The surface that this minibinder covered on its target, a muconolactone isomerase domain-containing protein, was mostly hydrophobic. Helices supplied a run of methionines and other nonpolar side chains, punctuated by arginines, and beside them lay strands and a short loop. All structures and outcomes described here were computed, so none should be taken as an experimental measurement.

Target sequence: MKAFRHTLLALTLTLTGLTSMTAPSLAQAQATSTITTGVMVILTVKPGVTREQVMAVMPDEIRQTVQLYLNGKVREWYSKSDGRGVVFLLDAKDTAEAHAIMEGLPLAKQDLMDHDYIAVGPLLPLRLLLAKP

Starting binder sequence: GKSAKEIFEEMKKVFYEIIEENPKNKENIEKMIKELEKIIDENPDDDDFIMDALFQAGFFPLKR

Predicted complex (target, then binder):
Amino acid sequence: MKAFRHTLLALTLTLTGLTSMTAPSLAQAQATSTITTGVMVILTVKPGVTREQVMAVMPDEIRQTVQLYLNGKVREWYSKSDGRGVVFLLDAKDTAEAHAIMEGLPLAKQDLMDHDYIAVGPLLPLRLLLAKP
Amino acid sequence: GKSAKEIFEEMKKVFYEIIEENPKNKENIEKMIKELEKIIDENPDDDDFIMDALFQAGFFPLKR
């Protein structure tokens, strides 16, 4: 039961001044200029890692994951239906911030998990609706 | 290393610490603990099965 409100304060990209060092393609730079309001992280136990290796760390992992939730860094948390990991929706403004958050967790510190990062934003559908035909 | 029951006791301590810090999540956490306890009670000699349940609970809360 969700008693909290998602107040999406649409903030603000600070984009100015970065065109001087664009080694990546313009499409890559354009992708990073979209509004990111969260980062989804897919966490999967690495191939070859045993259940016992994970479970030796799991109590501390739970403690620290819940601390991230209570501090607002984890907004949503889902099980992968294959039972091999989780999906977090993080309160992070880019994948670099999300990476830093995830690398602080005990399972990541022991290199037991693969992480896939997907920057997301709730405004893209609204931008499409507001675009002139 | 540690048996599934030993790991469950460690996880349970963490869950109670979380309840203390955030009492509004007490009911959901206690429900998860009760479901894990039921699994253990119904399968007391199956360490492997208990460990699988704890593994999934560690990544995800048990589904309602």
């Amino acid at each position: 039961m969700k008693a909290f409100r998602h107040t999406l304060l649409a903030l603000t990209l600070t984009l100015t001044g970065l065109t001087s060092m664009t080694a990546p393609s313009l499409a890559q730079a354009q992708a990073t200029s979209t509004i990111t309001t969260g980062v989804m992280v897919i966490l999967t136990v690495k191939p070859g890692v045993t259940r016992e290796q994970v479970m030796a760390v799991m109590p501390d992992e739970i403690r620290q994951t819940v601390q991230l939730y209570l501090n607002g860094k984890v907004r949503e948390w889902y099980s992968k239906s294959d039972g091999r990991g989780v999906v977090f929706l993080l309160d992070a403004k880019d994948t670099a911030e999300a990476h830093a958050i995830m690398e602080g967790l005990p399972l990541a510190k022991q290199d037991l998990m693969d992480h896939d990062y997907i920057a997301v934003g709730p405004l893209l559908p609204l931008r499409l609706l507001l675009a002139k035909p | 290393g540690k048996s599934a029951k030993e790991i469950f006791e460690e996880m349970k301590k963490v869950f109670y610490e979380i309840i203390e810090e955030n009492p509004k999540n007490k009911e959901n956490i206690e429900k998860m603990i009760k479901e894990l306890e039921k699994i253990i009670d119904e399968n007391p000699d199956d360490d492997d099965f208990i460990m699988d349940a704890l593994f999934q609970a560690g990544f995800f809360p048990l589904k309602r």

The 64-residue binder had three helices and leaned on the target mainly with the first and third. Helix 1 ran along the target's Met55, Pro59, Ile62, Arg63 and Val66. Helix 3 offered aspartates to the target's Arg51 and phenylalanines to the hydrophobic surface around Val54. Each variant was made from the working design, meaning the best one so far, and compared with it.

The first mutation, E10K, reversed the charge of the binder's Glu10, a helix 1 residue that rested against the target's Pro59. Placed in the starting design, it left predicted binding about where it was. Lys10 rested on the same proline, probably because lysine, like glutamate, can lay its methylene groups on a nonpolar ring while keeping its charged tip in water. The working design kept Glu10.

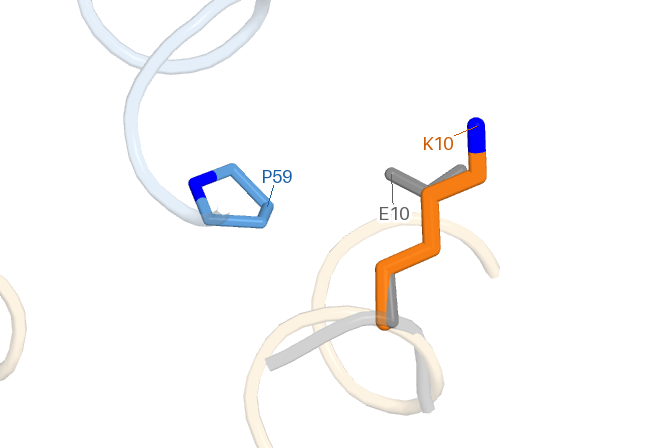
E10K beside the target's Pro59, with the old side chain in gray, the new one in orange and the target in blue. Only one of the repeated predictions is pictured each time, with dashes for its possible hydrogen bonds; the text goes by what most predictions agree on, which may be fewer bonds.

Farther along helix 1, I18K put a lysine in place of Ile18, which sat against the target's Val66. With this mutation, the complex was predicted to be far less stable. The variant could not be placed on the target with confidence, so its contacts were unknown. A likely cause was the loss of a snug hydrophobic pairing, together with the cost of bringing a charge onto a nonpolar surface.

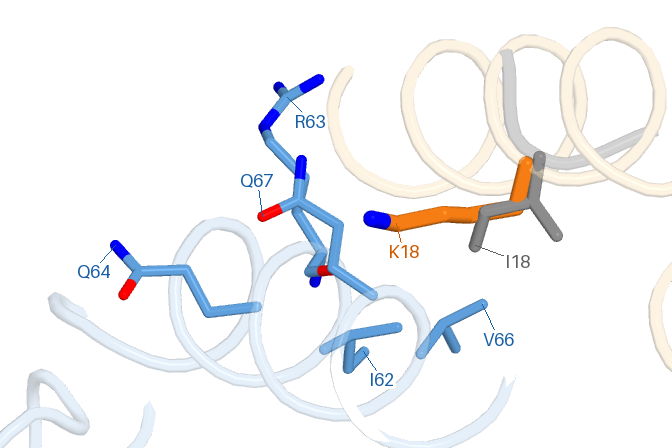
I18K, with the variant laid onto the earlier design's pose, near the target's Ile62, Arg63, Gln64, Val66 and Gln67.

V14F enlarged the binder's Val14, which nestled among the target's Pro59, Ile62 and Arg63. The prediction was a large setback, and again no reliable bound arrangement emerged. Valine presumably already filled the space between the two helices, leaving no room for a phenyl ring.

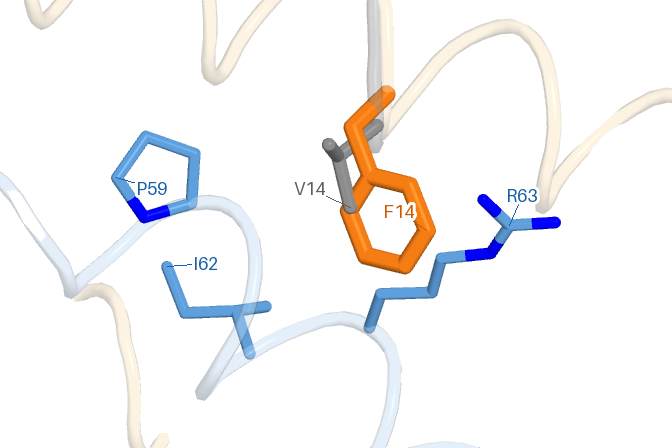
V14F among the target's Pro59, Ile62 and Arg63.

In helix 3, D48V removed the charge of Asp48, which formed a salt bridge with the target's Arg51 but also lay near the target's negatively charged Glu52. In the working design, this mutation shifted predicted binding unfavorably. The binder's position became uncertain, which suggested that the attraction to Arg51 was worth more than any relief from repulsion by Glu52.

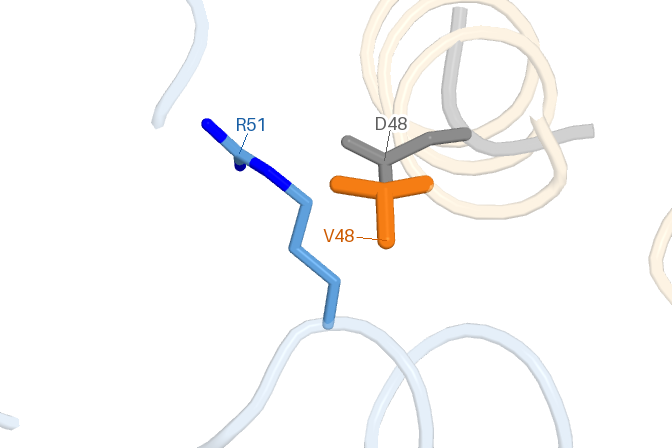
D48V next to the target's Arg51.

N25F introduced an aromatic ring in helix 2, where Asn25 only grazed the target's Leu70. Once the binder acquired it, the modelled complex was more stable. Phe25 pressed against Leu70, and the binder shifted its position on the target. A small polar amide has little to offer a leucine, whereas the larger nonpolar ring could reach and cover it, plausibly extending the hydrophobic interface at its edge. N25F became part of the working design.

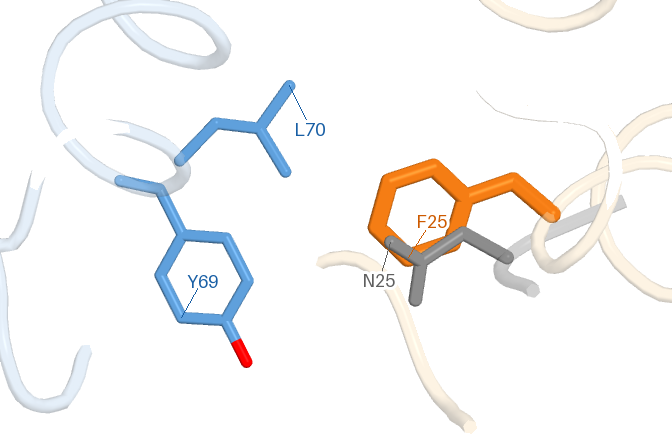
N25F with the target's Tyr69 and Leu70.

Back in helix 1, F15Y added a hydroxyl to Phe15, whose ring lay on the target's Ile62. This was predicted to be an improvement. Tyr15 still lay on Ile62, but the binder settled differently: its Phe59 gained contact with the target's Val45, and its Lys63 formed a salt bridge with the target's Glu76. The hydroxyl had no evident partner on the target, so the benefit may have come indirectly, through the repositioning. F15Y was carried forward alongside N25F.

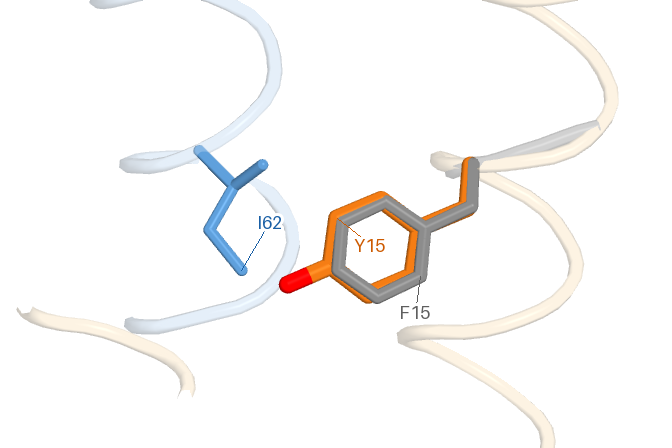
F15Y against the target's Ile62.

Q56H replaced Gln56 of helix 3, which brushed Gly83 in the target's loop. Added to the working design, it left computed binding essentially unchanged. His56 made fuller contact with Gly83, but a glycine offers little surface to bury, which may be why the closer fit brought no clear gain. Gln56 stayed.

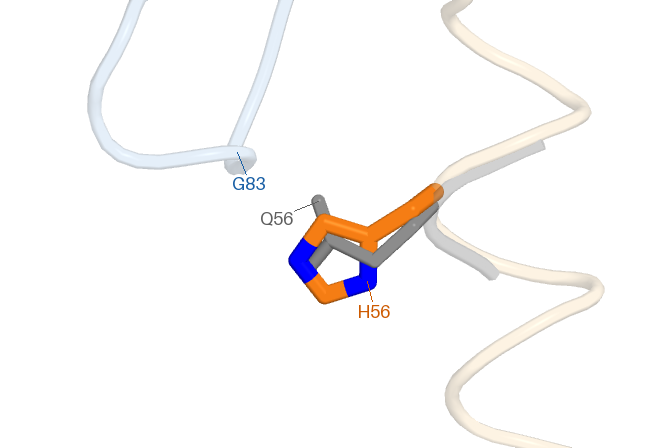
Q56H near the target's Gly83.

G58A added a methyl group at the binder's Gly58, a helix 3 residue in faint contact with the target's Met58 and Ile62. With alanine there, the complex was expected to be less stable. Ala58 pressed on the target's Met58 and no longer touched Ile62. Alanine usually suits a helix better than glycine does, but here the absence of a side chain may have let the helix sit closer to the target.

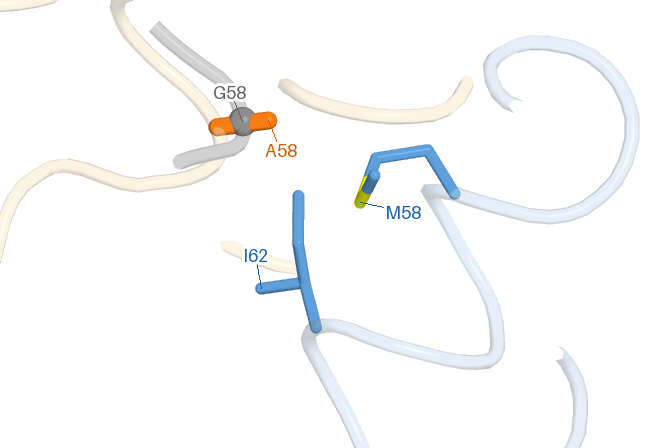
G58A facing the target's Met58 and Ile62.

K24R exchanged one positive residue for another in helix 2, where Lys24 had no consistent contact with the target. The prediction was a wash. Arg24 just reached the target's Leu70, while the binder's Leu62 lost its contact with the target's Val66. The position seemed too peripheral for so conservative a swap to matter, and Lys24 was retained.

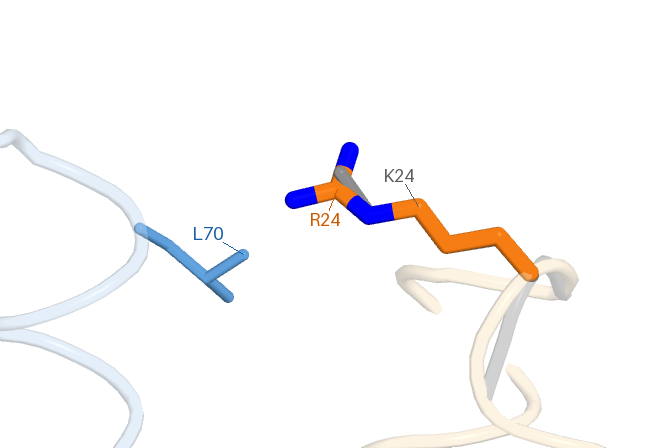
K24R and the target's Leu70.

L54V shortened Leu54 in helix 3, which touched the target's Met55 only lightly. Introduced into the working design, it weakened predicted binding. Val54 kept the light touch, and the binder's Phe59 even gained contact with the target's Arg84, so the contacts did not explain the result. Valine's lower preference for helices, or looser packing within the binder, might have been responsible.

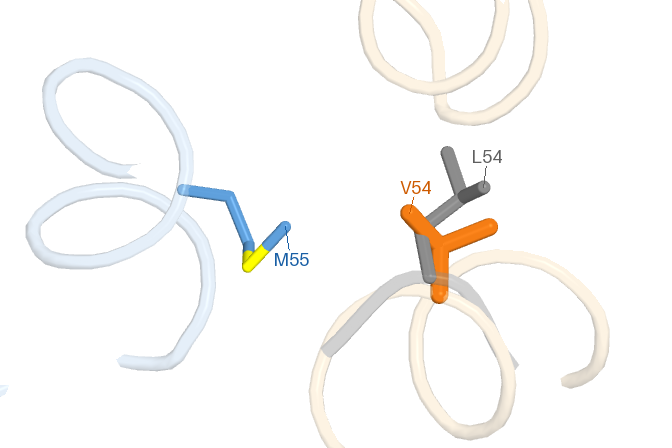
L54V beside the target's Met55.

E10I returned to the binder's Glu10, on the target's Pro59, this time with a branched hydrophobic residue. The resulting complex was predicted to be much less stable. Ile10 still met Pro59, but the distant salt bridge from the binder's Lys63 to the target's Glu76 disappeared. Since lysine had been tolerated here, the lost negative charge was an unlikely cause. The site may prefer a long, flexible side chain with a polar end, though the local contacts did not account for so large a drop.

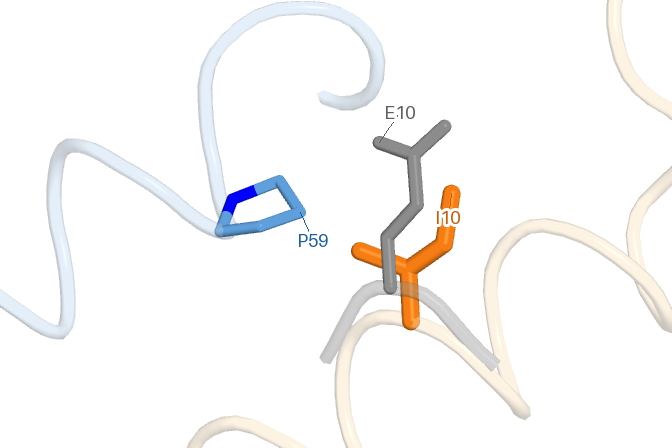
E10I at the target's Pro59.

P61F changed the loop following helix 3, where the binder's Pro61 lay against the target's strand residues Trp77 and Tyr78. It was a predicted setback. Phe61 contacted the target's Ile62, Val66 and Trp77 and made a backbone hydrogen bond to Trp77, but it gave up Tyr78, and the binder's Leu62 came off Val66. The ring appeared to take its neighbor's place, and the loop may also have missed proline's rigidity.

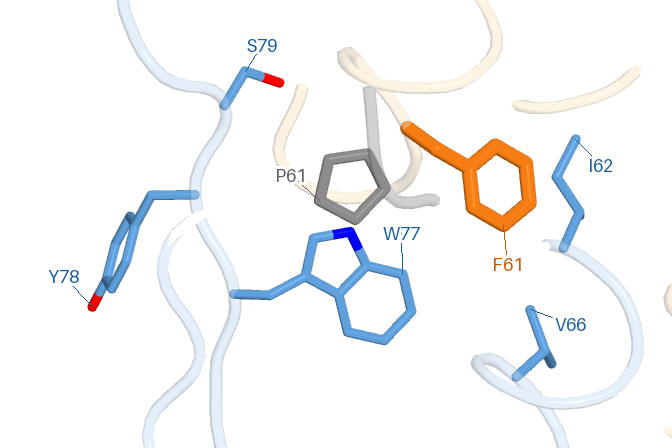
P61F with the target's Ile62, Val66, Trp77, Tyr78 and Ser79.

P61W swapped the same proline, seated on Trp77 and Tyr78, for a tryptophan. In the working design, it moved computed binding in an unfavorable direction. Trp61 merely skimmed the target's Ser79, and the binder lost both Leu62's contact with Val66 and Lys63's salt bridge with Glu76. The two aromatic residues landed differently, yet both dislodged Leu62 from Val66, suggesting that the compact, stiff proline helped to position the binder's tail.

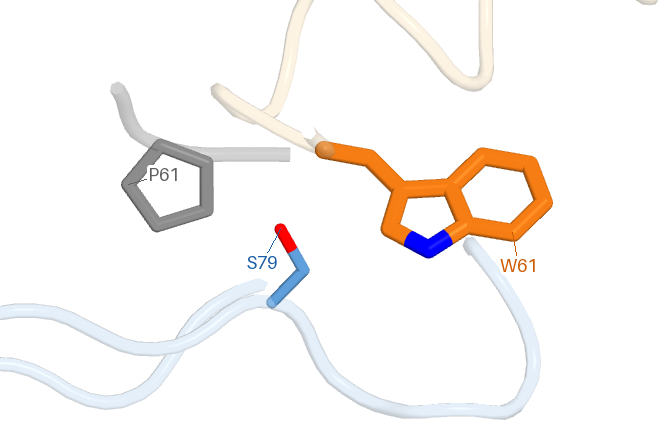
P61W near the target's Ser79, with the old binder laid onto the new pose.

M51Y placed a tyrosine in helix 3 at Met51, which lay against the target's Arg51 and Met55. Given this mutation, the modelled complex was far less stable, and it yielded no trustworthy binding position. Methionine can bend to fit between other long side chains, and a broad, rigid ring probably could not do the same.

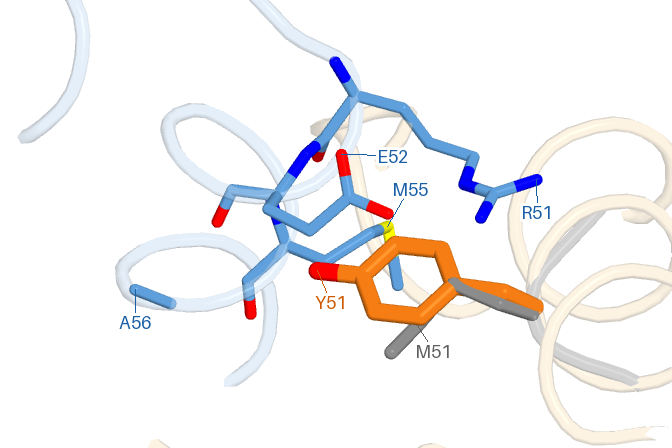
M51Y, with the variant laid onto the earlier design's pose, by the target's Arg51, Glu52, Met55 and Ala56.

One helical turn on, F55Y added a hydroxyl to the binder's Phe55, which was surrounded by the target's Arg51, Val54, Met55 and Arg84. The computed result was a major setback. Tyr55 moved over to the target's Ser79, Lys80, Gly83 and Gly85, hydrogen bonding to the backbone of Lys80, Gly83, Arg84 and Gly85. The binder shifted too, bringing its Lys2 to the target's Arg51, Glu52 and Met55, while its Glu10, Val14 and Asn22 parted from Pro59, Ile62 and Leu70, respectively. The hydroxyl was probably unwelcome in the original hydrophobic site, and the new hydrogen bonds apparently did not repay the lost packing.

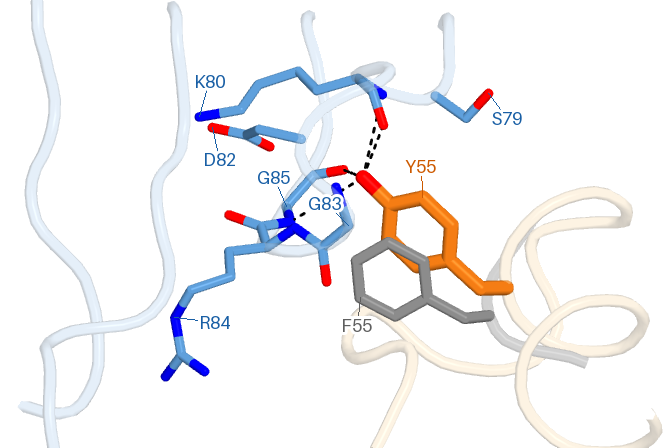
F55Y with the target's Ser79, Lys80 and Asp82 through Gly85, with the old binder laid onto the new pose.

D48N replaced the binder's Asp48 with a neutral residue of nearly the same shape. In the working design, the aspartate held the target's Arg51 through both a salt bridge and a backbone hydrogen bond. The mutation sharply weakened predicted binding. Asn48 found no lasting partner, and the binder moved so that its Gly1 and Lys2 made backbone hydrogen bonds around the target's Arg51 and Glu52. Its Glu10, Asn22 and Met51 lost their respective contacts with Pro59, Leu70 and Met55. As neither valine nor asparagine could stand in for aspartate, the negative charge was most likely what mattered.

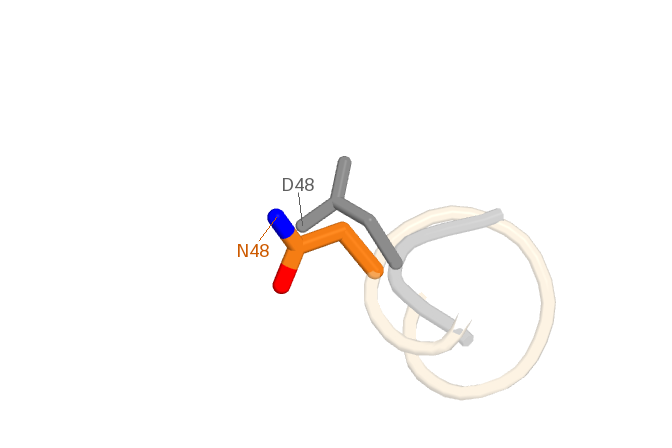
D48N, with the old binder laid onto the new pose and no target residue close enough to be drawn.

F60E put a charged residue in place of Phe60, which lay in the loop after helix 3 and, in the working design, made only glancing contact with the target's Ser79. With glutamate there, the complex was predicted to be more stable. Glu60 lightly touched the target's Trp77 and Ser79, and the binder's Leu62 gained contact with the target's Tyr69, although the salt bridge from Lys63 to Glu76 was lost. These contacts gave no clear explanation. Perhaps trading a poorly buried ring for a side chain at ease in water let the tail settle better. F60E was kept.

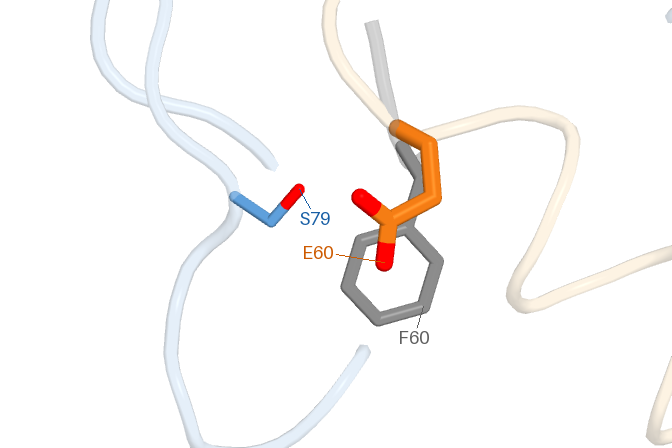
F60E beside the target's Ser79.

The best design overall carried F15Y, N25F and F60E. Its predicted binding was far better than that of the starting design, and its interface was modelled with confidence.

Final binder sequence: GKSAKEIFEEMKKVYYEIIEENPKFKENIEKMIKELEKIIDENPDDDDFIMDALFQAGFEPLKR

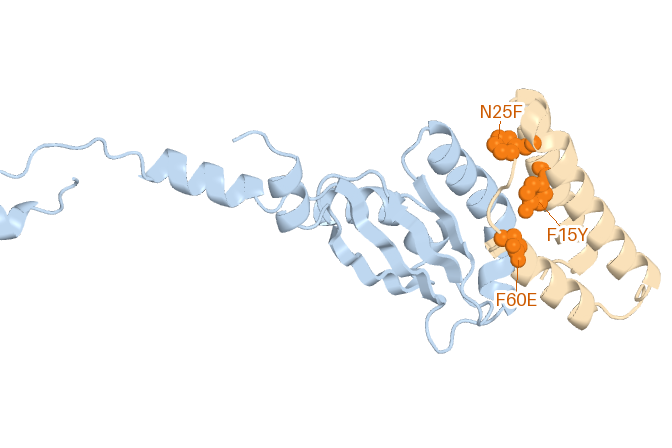
The whole final complex, with the target in pale blue, the binder in pale orange and the side chains that differ from the start as orange spheres.

Taken together, the predictions favored a binder with a closely fitted hydrophobic center and acidic residues facing the target's arginines. On helix 1, Ile7, Met11, Val14 and Ile18 covered the target's surface from Met55 to Val66, with tyrosine preferred to phenylalanine at position 15 and a long, charged side chain of either sign at position 10. On helix 3, flexible Met51 and the nonpolar rings of Phe55 and Phe59 carried the packing, with glycine preferred at 58 and leucine at 54. The binder's Asp48 and Asp52 paired with the target's Arg51, and its Glu17 with Arg63. Around the edge, the predictions favored phenylalanine at binder position 25 to cover Leu70, glutamate at 60, and proline at 61, with Leu62 lying on the target's Val66, Tyr69 and Trp77.

The changes to avoid, by the same predictions, were bulky rings at binder positions 14, 51 and 61, a positive charge at 18, isoleucine at 10, a hydroxyl on the ring at 55 and loss of the negative charge at 48. The models favored keeping the snug center and its salt bridges intact, and extra contacts were of little use when they displaced ones already in place.